Target, a response regulator receiver protein from Dyadobacter: MKTPGNISILLVDDDIDDQEIFLLTIQDTGTNVACDFACDGIQALQKLGEPAYKPNLIFIDINMPKMNGMELLAELKQNPRLDGTPIYMYSTSDQREIVTRCMELGASGFMKKSPDIEELRRDFINVIDKRTAI

Starting design, a 66-residue minibinder: MNTPEVVAEILRLIQELPERKREWWLSFIPYKLRQGMPLEEAREYLEVARRQVARNRVREARRRGQ

Co-folded model of the target and the binder:
């Protein structure tokens, strides 16, 4: 039995430094969140292919080598096991064209990789609160 | 090290990071110091980050050889 509010997140991002920033920011929020990482789309698909592996939230970096984040998003949206799992795109750029394309592909939302810890922290809390508000 | 020396080392370590990552650390470190983080802990965070950038560059070079 898991306690309420215990949230698991998968971040797919090839940049180990951005993975660390993500983790440090989540830890600073004080929320009860477990973070897991995949370094590319292939590793992400392998993890998500395991029947017992079901993260509550998925974040995908757009700019990754081999399989970019939008290609991964499109692949994940065809997986019925992930129906109802929110997928957020996570990028240094939030230009309208990019955001619109992500939402057309079925993303649940878009988060900018803000260089401001207080802004990034606030954005994470908002996403986590939306997941737990139900 | 004394306090000015630790502060100088913190600034130097931040300057050694890639520009985009540098901006985040310039936000994070002062934020954590205001929350009471000891200066030596802040320096240790940055030393880890610096080593990770070096590892990342080595790993990227190896992946290109595939």
């Amino acid at each position: 039995m898991k306690t309420p509010g215990n949230i698991s997140i998968l971040l797919v991002d090839d940049d180990i430094d951005d993975q660390e920033i993500f983790l440090l920011t989540i830890q600073d929020t004080g929320t009860n969140v477990a973070c897991d990482f995949a370094c590319d789309g292939i590793q992400a698909l392998q993890k998500l292919g395991e029947p017992a592996y079901k993260p509550n939230l998925i974040f995908i970096d757009i700019n990754m080598p081999k399989m970019n984040g939008m290609e991964l998003l499109a692949e994940l949206k065809q997986n019925p096991r992930l129906d109802g799992t929110p997928i957020y795109m996570y990028s240094t750029s939030d230009q309208r064209e990019i955001v619109t394309r992500c939402m057309e592909l079925g993303a649940s939302g878009f988060m900018k990789k803000s260089p401001d810890i207080e802004e990034l922290r606030r954005d994470f809390i908002n996403v986590i609160d939306k997941r737990t508000a139900i | 090290m004394n306090t000015p020396e630790v502060v100088a080392e913190i600034l130097r370590l931040i300057q050694e990071l890639p520009e985009r990552k540098r901006e985040w650390w310039l936000s994070f470190i002062p934020y954590k110091l205001r929350q009471g983080m000891p200066l030596e802990e802040a320096r240790e965070y940055l030393e880890v980050a610096r080593r990770q950038v070096a590892r990342n560059r080595v790993r990227e070079a190896r992946r290109r050889g595939q």

The site on the target comprised a hydrophobic patch (I21, L24, P115, I117) flanked by two acidic groups, one formed by D15, D17, D18 and E20, the other by D28 and E118. The binder met it with helices 2 and 3. All structures and binding outcomes here were computed, not measured. In each round, substitutions were made in the best design so far, the parent, and judged against it.

## Round 1: R20A

Predicted affinity fell sharply after R20A. On binder helix 2, R20 had formed salt bridges with target D15 and D18 and rested against T92, near the like-charged K113. Alanine has neither the reach nor the charge for those bridges, and the variant could not be placed reliably.

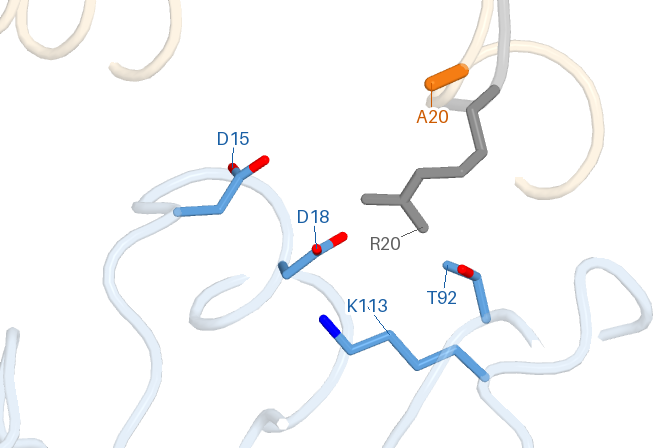
R20A laid onto the parent's pose, with the old side chain gray, the new one orange, and target D15, D18, T92 and K113 blue. Throughout, dashed lines are the polar contacts of just the one model drawn; a bond that most other predictions lack is treated as absent in the text.

## Round 2: R20T

The R20T form was predicted to perform far worse than the parent. Its binding mode was uncertain, suggesting that a short, neutral polar group could not replace arginine at the target's aspartates.

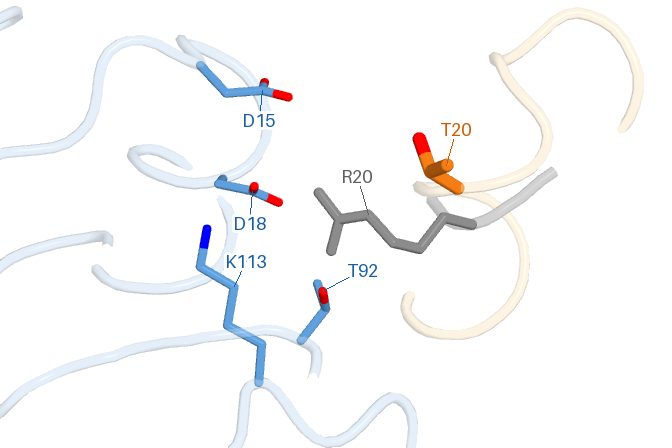
R20T on the parent's pose, with target D15, D18, T92 and K113.

## Round 3: R59V

The R59V variant brought no clear predicted gain or loss and was not retained. On binder helix 3, arginine had leaned on target I16, whereas valine made no stable contact. That interaction apparently contributed little.

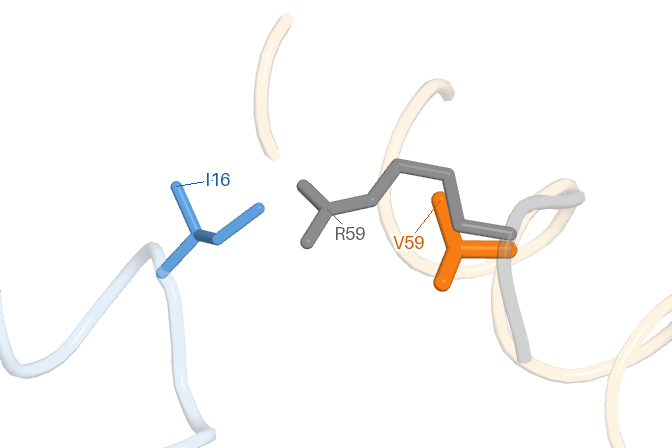
R59V with target I16.

## Round 4: R20E

Modelled affinity decreased steeply with R20E, and no dependable arrangement emerged. Glutamate would bring negative charge to target D15 and D18. Since neutral replacements had also fared badly, losing arginine probably mattered apart from any repulsion.

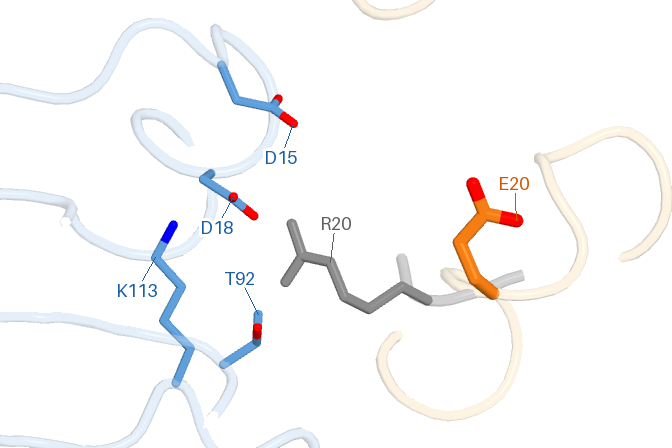
R20E on the parent's pose, with target D15, D18, T92 and K113.

## Round 5: S27V

The S27V form performed far worse than the parent in the prediction. S27, on binder helix 2, had hydrogen-bonded to the backbone of target I117. Valine lacks the hydroxyl and adds a branch, either of which might explain why the complex became poorly defined.

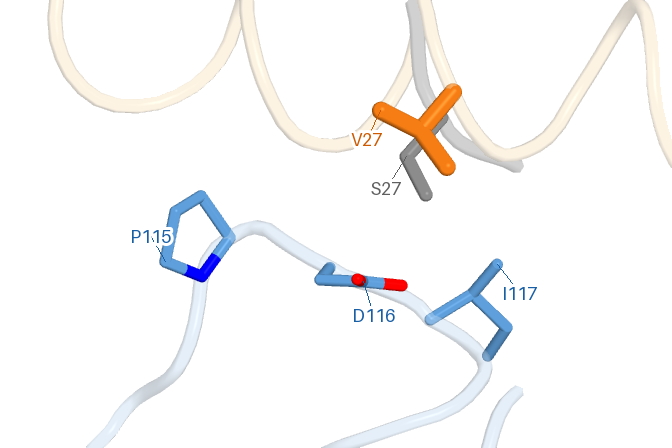
S27V on the parent's pose, with target P115, D116 and I117.

## Round 6: E23R and Q52R

The E23R/Q52R variant was predicted to bind better and became the parent. Binder R23 lay against target P115, as glutamate had. Binder R52 kept glutamine's contact with target I16 and added packing and a salt bridge with E20. Elsewhere, binder F28 gained contact with target L24, while binder N56 left target I16. Added positive charge plausibly suited the acidic site, but neither substitution was tested alone.

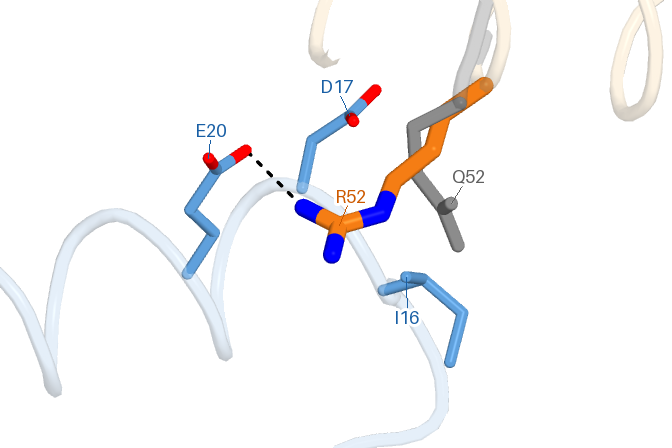
Q52R with target I16, D17 and E20.

## Round 7: S27F

Computed affinity dropped greatly following S27F, and the binder's placement was uncertain. Phenylalanine cannot reproduce serine's hydrogen bond to the target I117 backbone, and its ring may also have crowded the site.

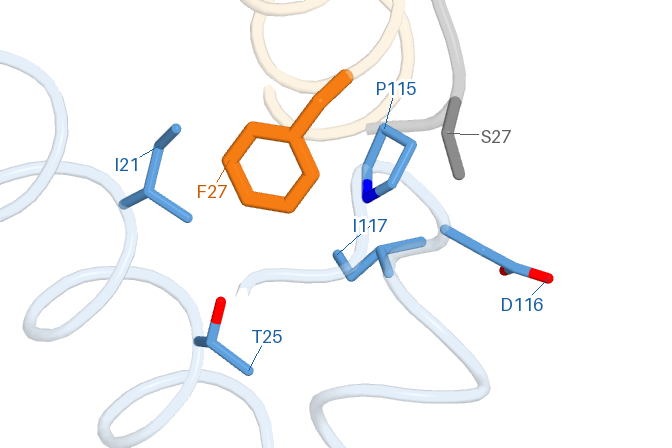
S27F with target I21, T25, P115, D116 and I117.

## Round 8: E47A

The E47A form was predicted to perform far better than the parent and was carried forward. Position 47, on binder helix 3, had no stable target contact before or after, so the effect was presumably indirect. Binder K21 exchanged its salt bridge to target D18 for one to D17, binder R51 paired with target E20, and binder R55 met target I16. Binder W24 and W25 lost contact with target I117 and L24, respectively. Removing a negative charge may have eased the approach to an acidic surface, or alanine may have steadied the helix.

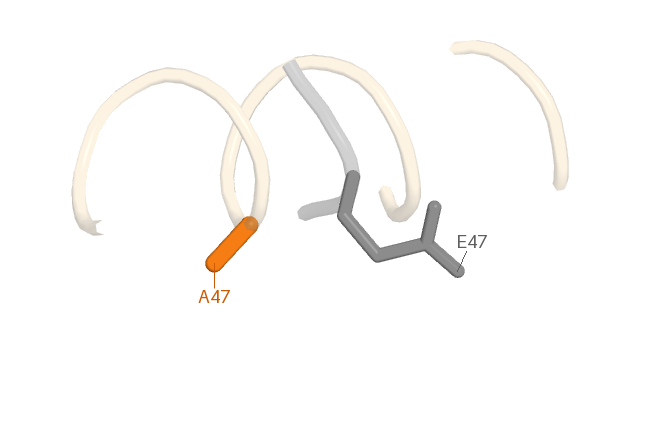
E47A, with no target residue close enough to be drawn.

## Round 9: S27A

The S27A variant had much weaker predicted binding and was dropped. It too lacked a reliable binding mode. Because alanine is smaller than serine, bulk could not explain every result here; the likelier common cause was the missing hydrogen bond to the target backbone.

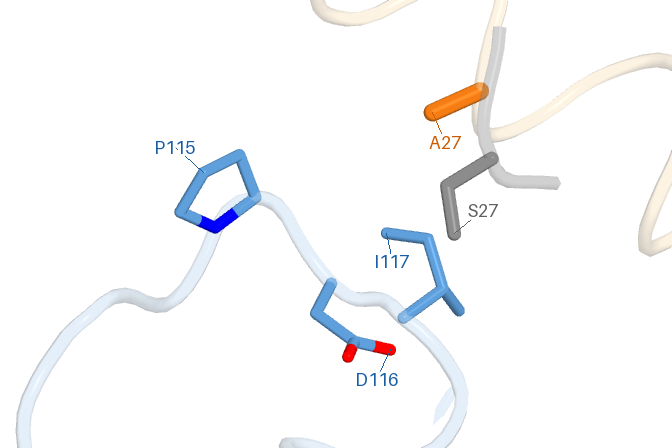
S27A with target P115, D116 and I117.

## Round 10: Y31R

Predicted affinity declined sharply with Y31R. On binder helix 2, tyrosine had hydrogen-bonded to target D28 and R121 while lying across D28, I117 and E118. Arginine formed salt bridges with target D28 and E118 but sat against the positive R121. Binder W24 gained hydrogen bonds, whereas binder R34, R51 and R55 lost salt bridges. A neutral aromatic with a hydroxyl seemed better suited to this patch of mixed charge.

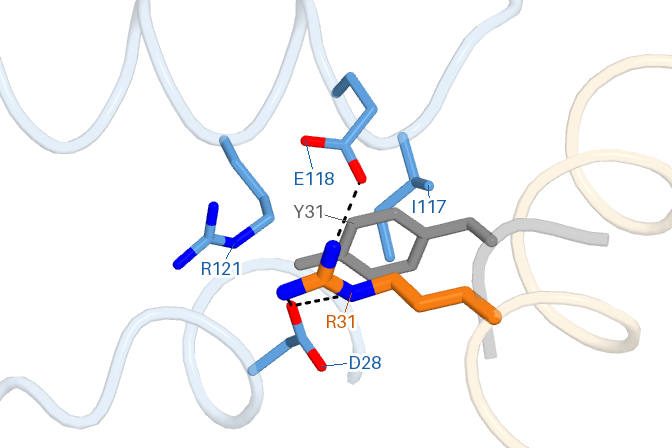
Y31R with target D28, I117, E118 and R121.

## Round 11: R52M

The R52M form outperformed the parent in the prediction and replaced it. Arginine had contacted target D17 and paired with E20; methionine kept the D17 contact and reached the hydrophobic I21. Binder V48 and S27 gained packing against target E20 and I117, respectively, although binder R20 lost its bridge to target D15. With binder R51 already pairing with target E20, a flexible nonpolar chain was probably more useful here than another charge.

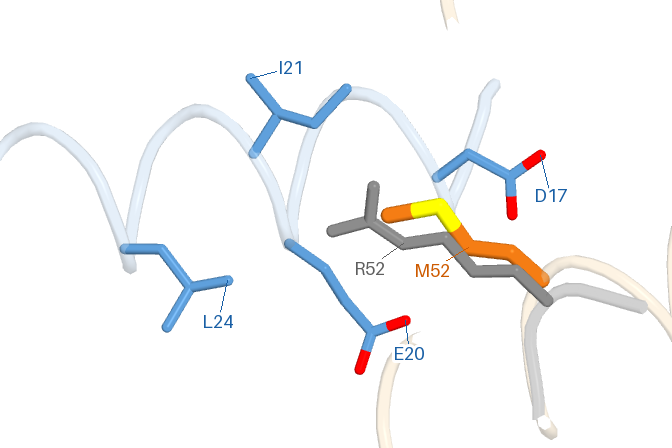
R52M with target D17, E20, I21 and L24.

## Round 12: R59K

The R59K variant left predicted binding about level and was set aside. Binder R59 by now formed a salt bridge with target D17, whereas lysine only grazed D15 and D17. As with valine earlier, the position appeared tolerant.

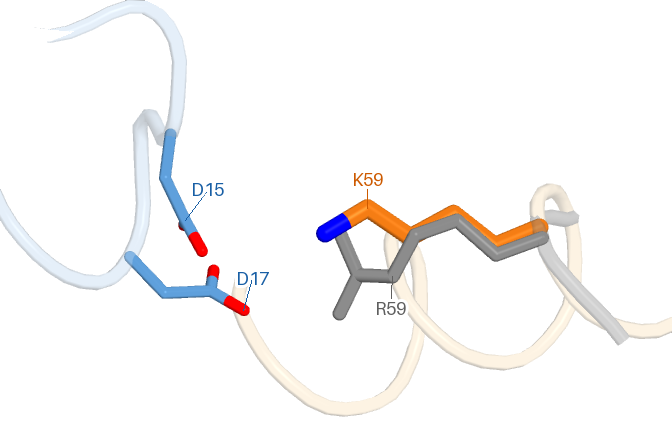
R59K with target D15 and D17.

## Round 13: K32L and M52R

Modelled affinity fell steeply after K32L with M52R. On binder helix 2, leucine lost lysine's salt bridge to target D28. Binder R52 paired with target E20 in place of methionine's packing against D17 and I21. The binder shifted: its R20 and K21 found new packing, but K21 lost its bridge to target D17, and its Y31 lost contacts with target I117 and R121. The cost of K32L alone was not established.

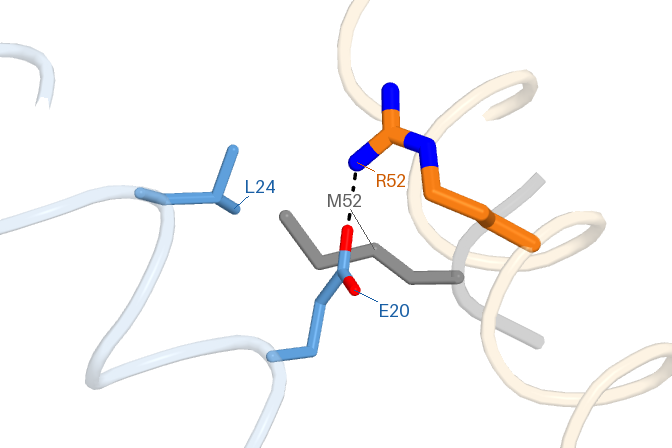
M52R with target E20 and L24, the parent laid onto the new pose.

## Round 14: R23Y

The R23Y form was predicted to perform on a par with the parent, which was kept. Tyrosine only brushed target P115, where arginine had rested, and binder F28 gained contact with target L24. A positive charge at binder position 23 thus seemed dispensable.

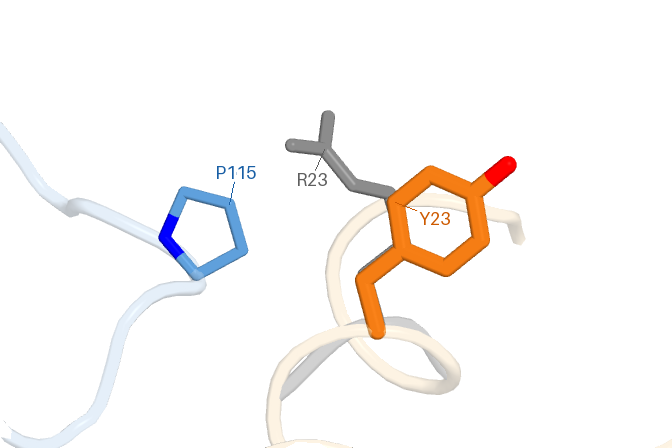
R23Y with target P115.

## Round 15: Q35Y and M52K

The Q35Y/M52K variant was predicted to bind far worse and was discarded. On binder helix 2, tyrosine lost glutamine's marginal contact with target D28. Binder K52 formed salt bridges with target D17 and E20 and a hydrogen bond to the D17 backbone, but gave up methionine's I21 contact. Binder V48 also separated from target E20 and L24. The polar gains may not have repaid the lost packing, though Q35Y could have contributed.

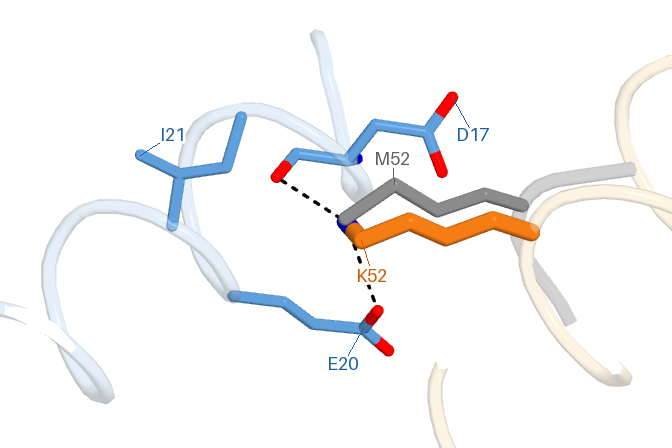
M52K with target D17, E20 and I21.

## Round 16: E44S and R51S

Computed affinity was roughly maintained following E44S with R51S, and the parent stood. Neither serine on binder helix 3 engaged the target steadily. Binder E44's glancing contact with target Q27 and binder R51's bridge to target E20 disappeared, as did packing between binder M52 and target I21. These losses did not explain the level outcome, although removing opposite charges together may have had offsetting effects.

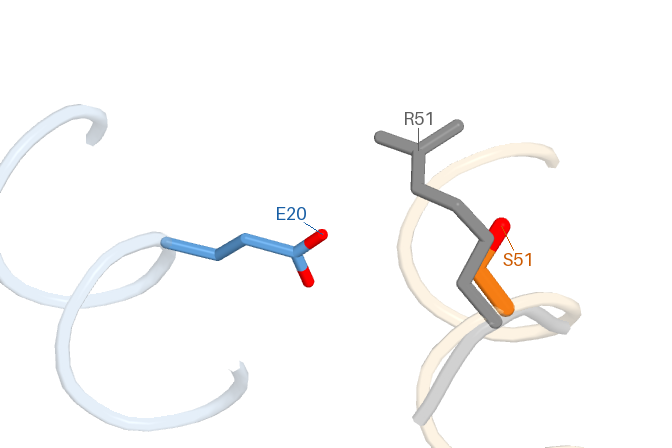
R51S with target E20.

## Round 17: Q35R

The Q35R form performed much like the parent in the prediction and was not adopted. Glutamine had only skimmed target D28, and arginine found no lasting partner despite its complementary charge.

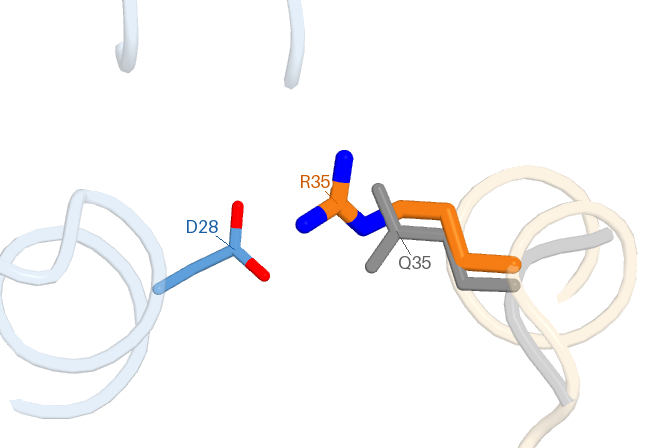
Q35R with target D28.

## Final design and target preferences

The best design carried E23R, E47A and Q52M relative to the start. It was predicted to bind far better than the starting design, with a confidently modelled interface.

Final sequence: MNTPEVVAEILRLIQELPERKRRWWLSFIPYKLRQGMPLEEAREYLAVARRMVARNRVREARRRGQ

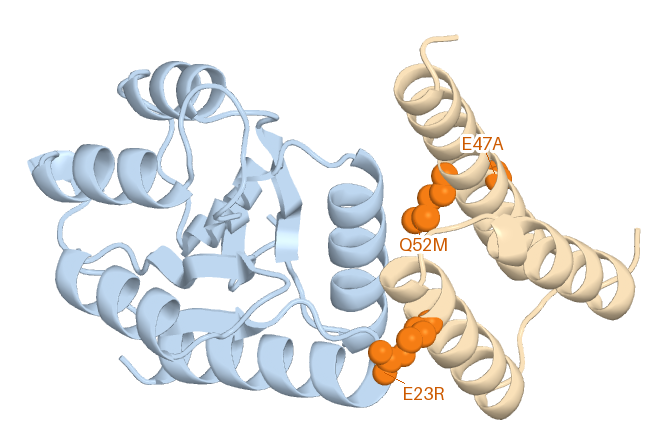
The final complex, with the target pale blue, the binder pale orange and the side chains that differ from the start as orange spheres.

On binder helix 2, the predictions favored arginine at 20 beside target D18, serine at 27 for the target I117 backbone, and tyrosine at 31 against target D28 and R121. Binder W24, F28, Y45 and V48 covered the hydrophobic patch, and binder K21, K32, R34 and R55 paired with the surrounding acids, although none of these was tested alone. On binder helix 3, the predictions favored alanine over glutamate at 47 and methionine over arginine at 52. Binder positions 23, 35 and 59 tolerated the single substitutions tried, as did 44 and 51 when changed together.

The predictions argued against replacing binder R20, removing the hydroxyl of S27, putting arginine at 31, or exchanging M52 for a basic residue. Acidic as the site was, a new salt bridge did not assure better predicted binding, particularly where it displaced a well-packed side chain.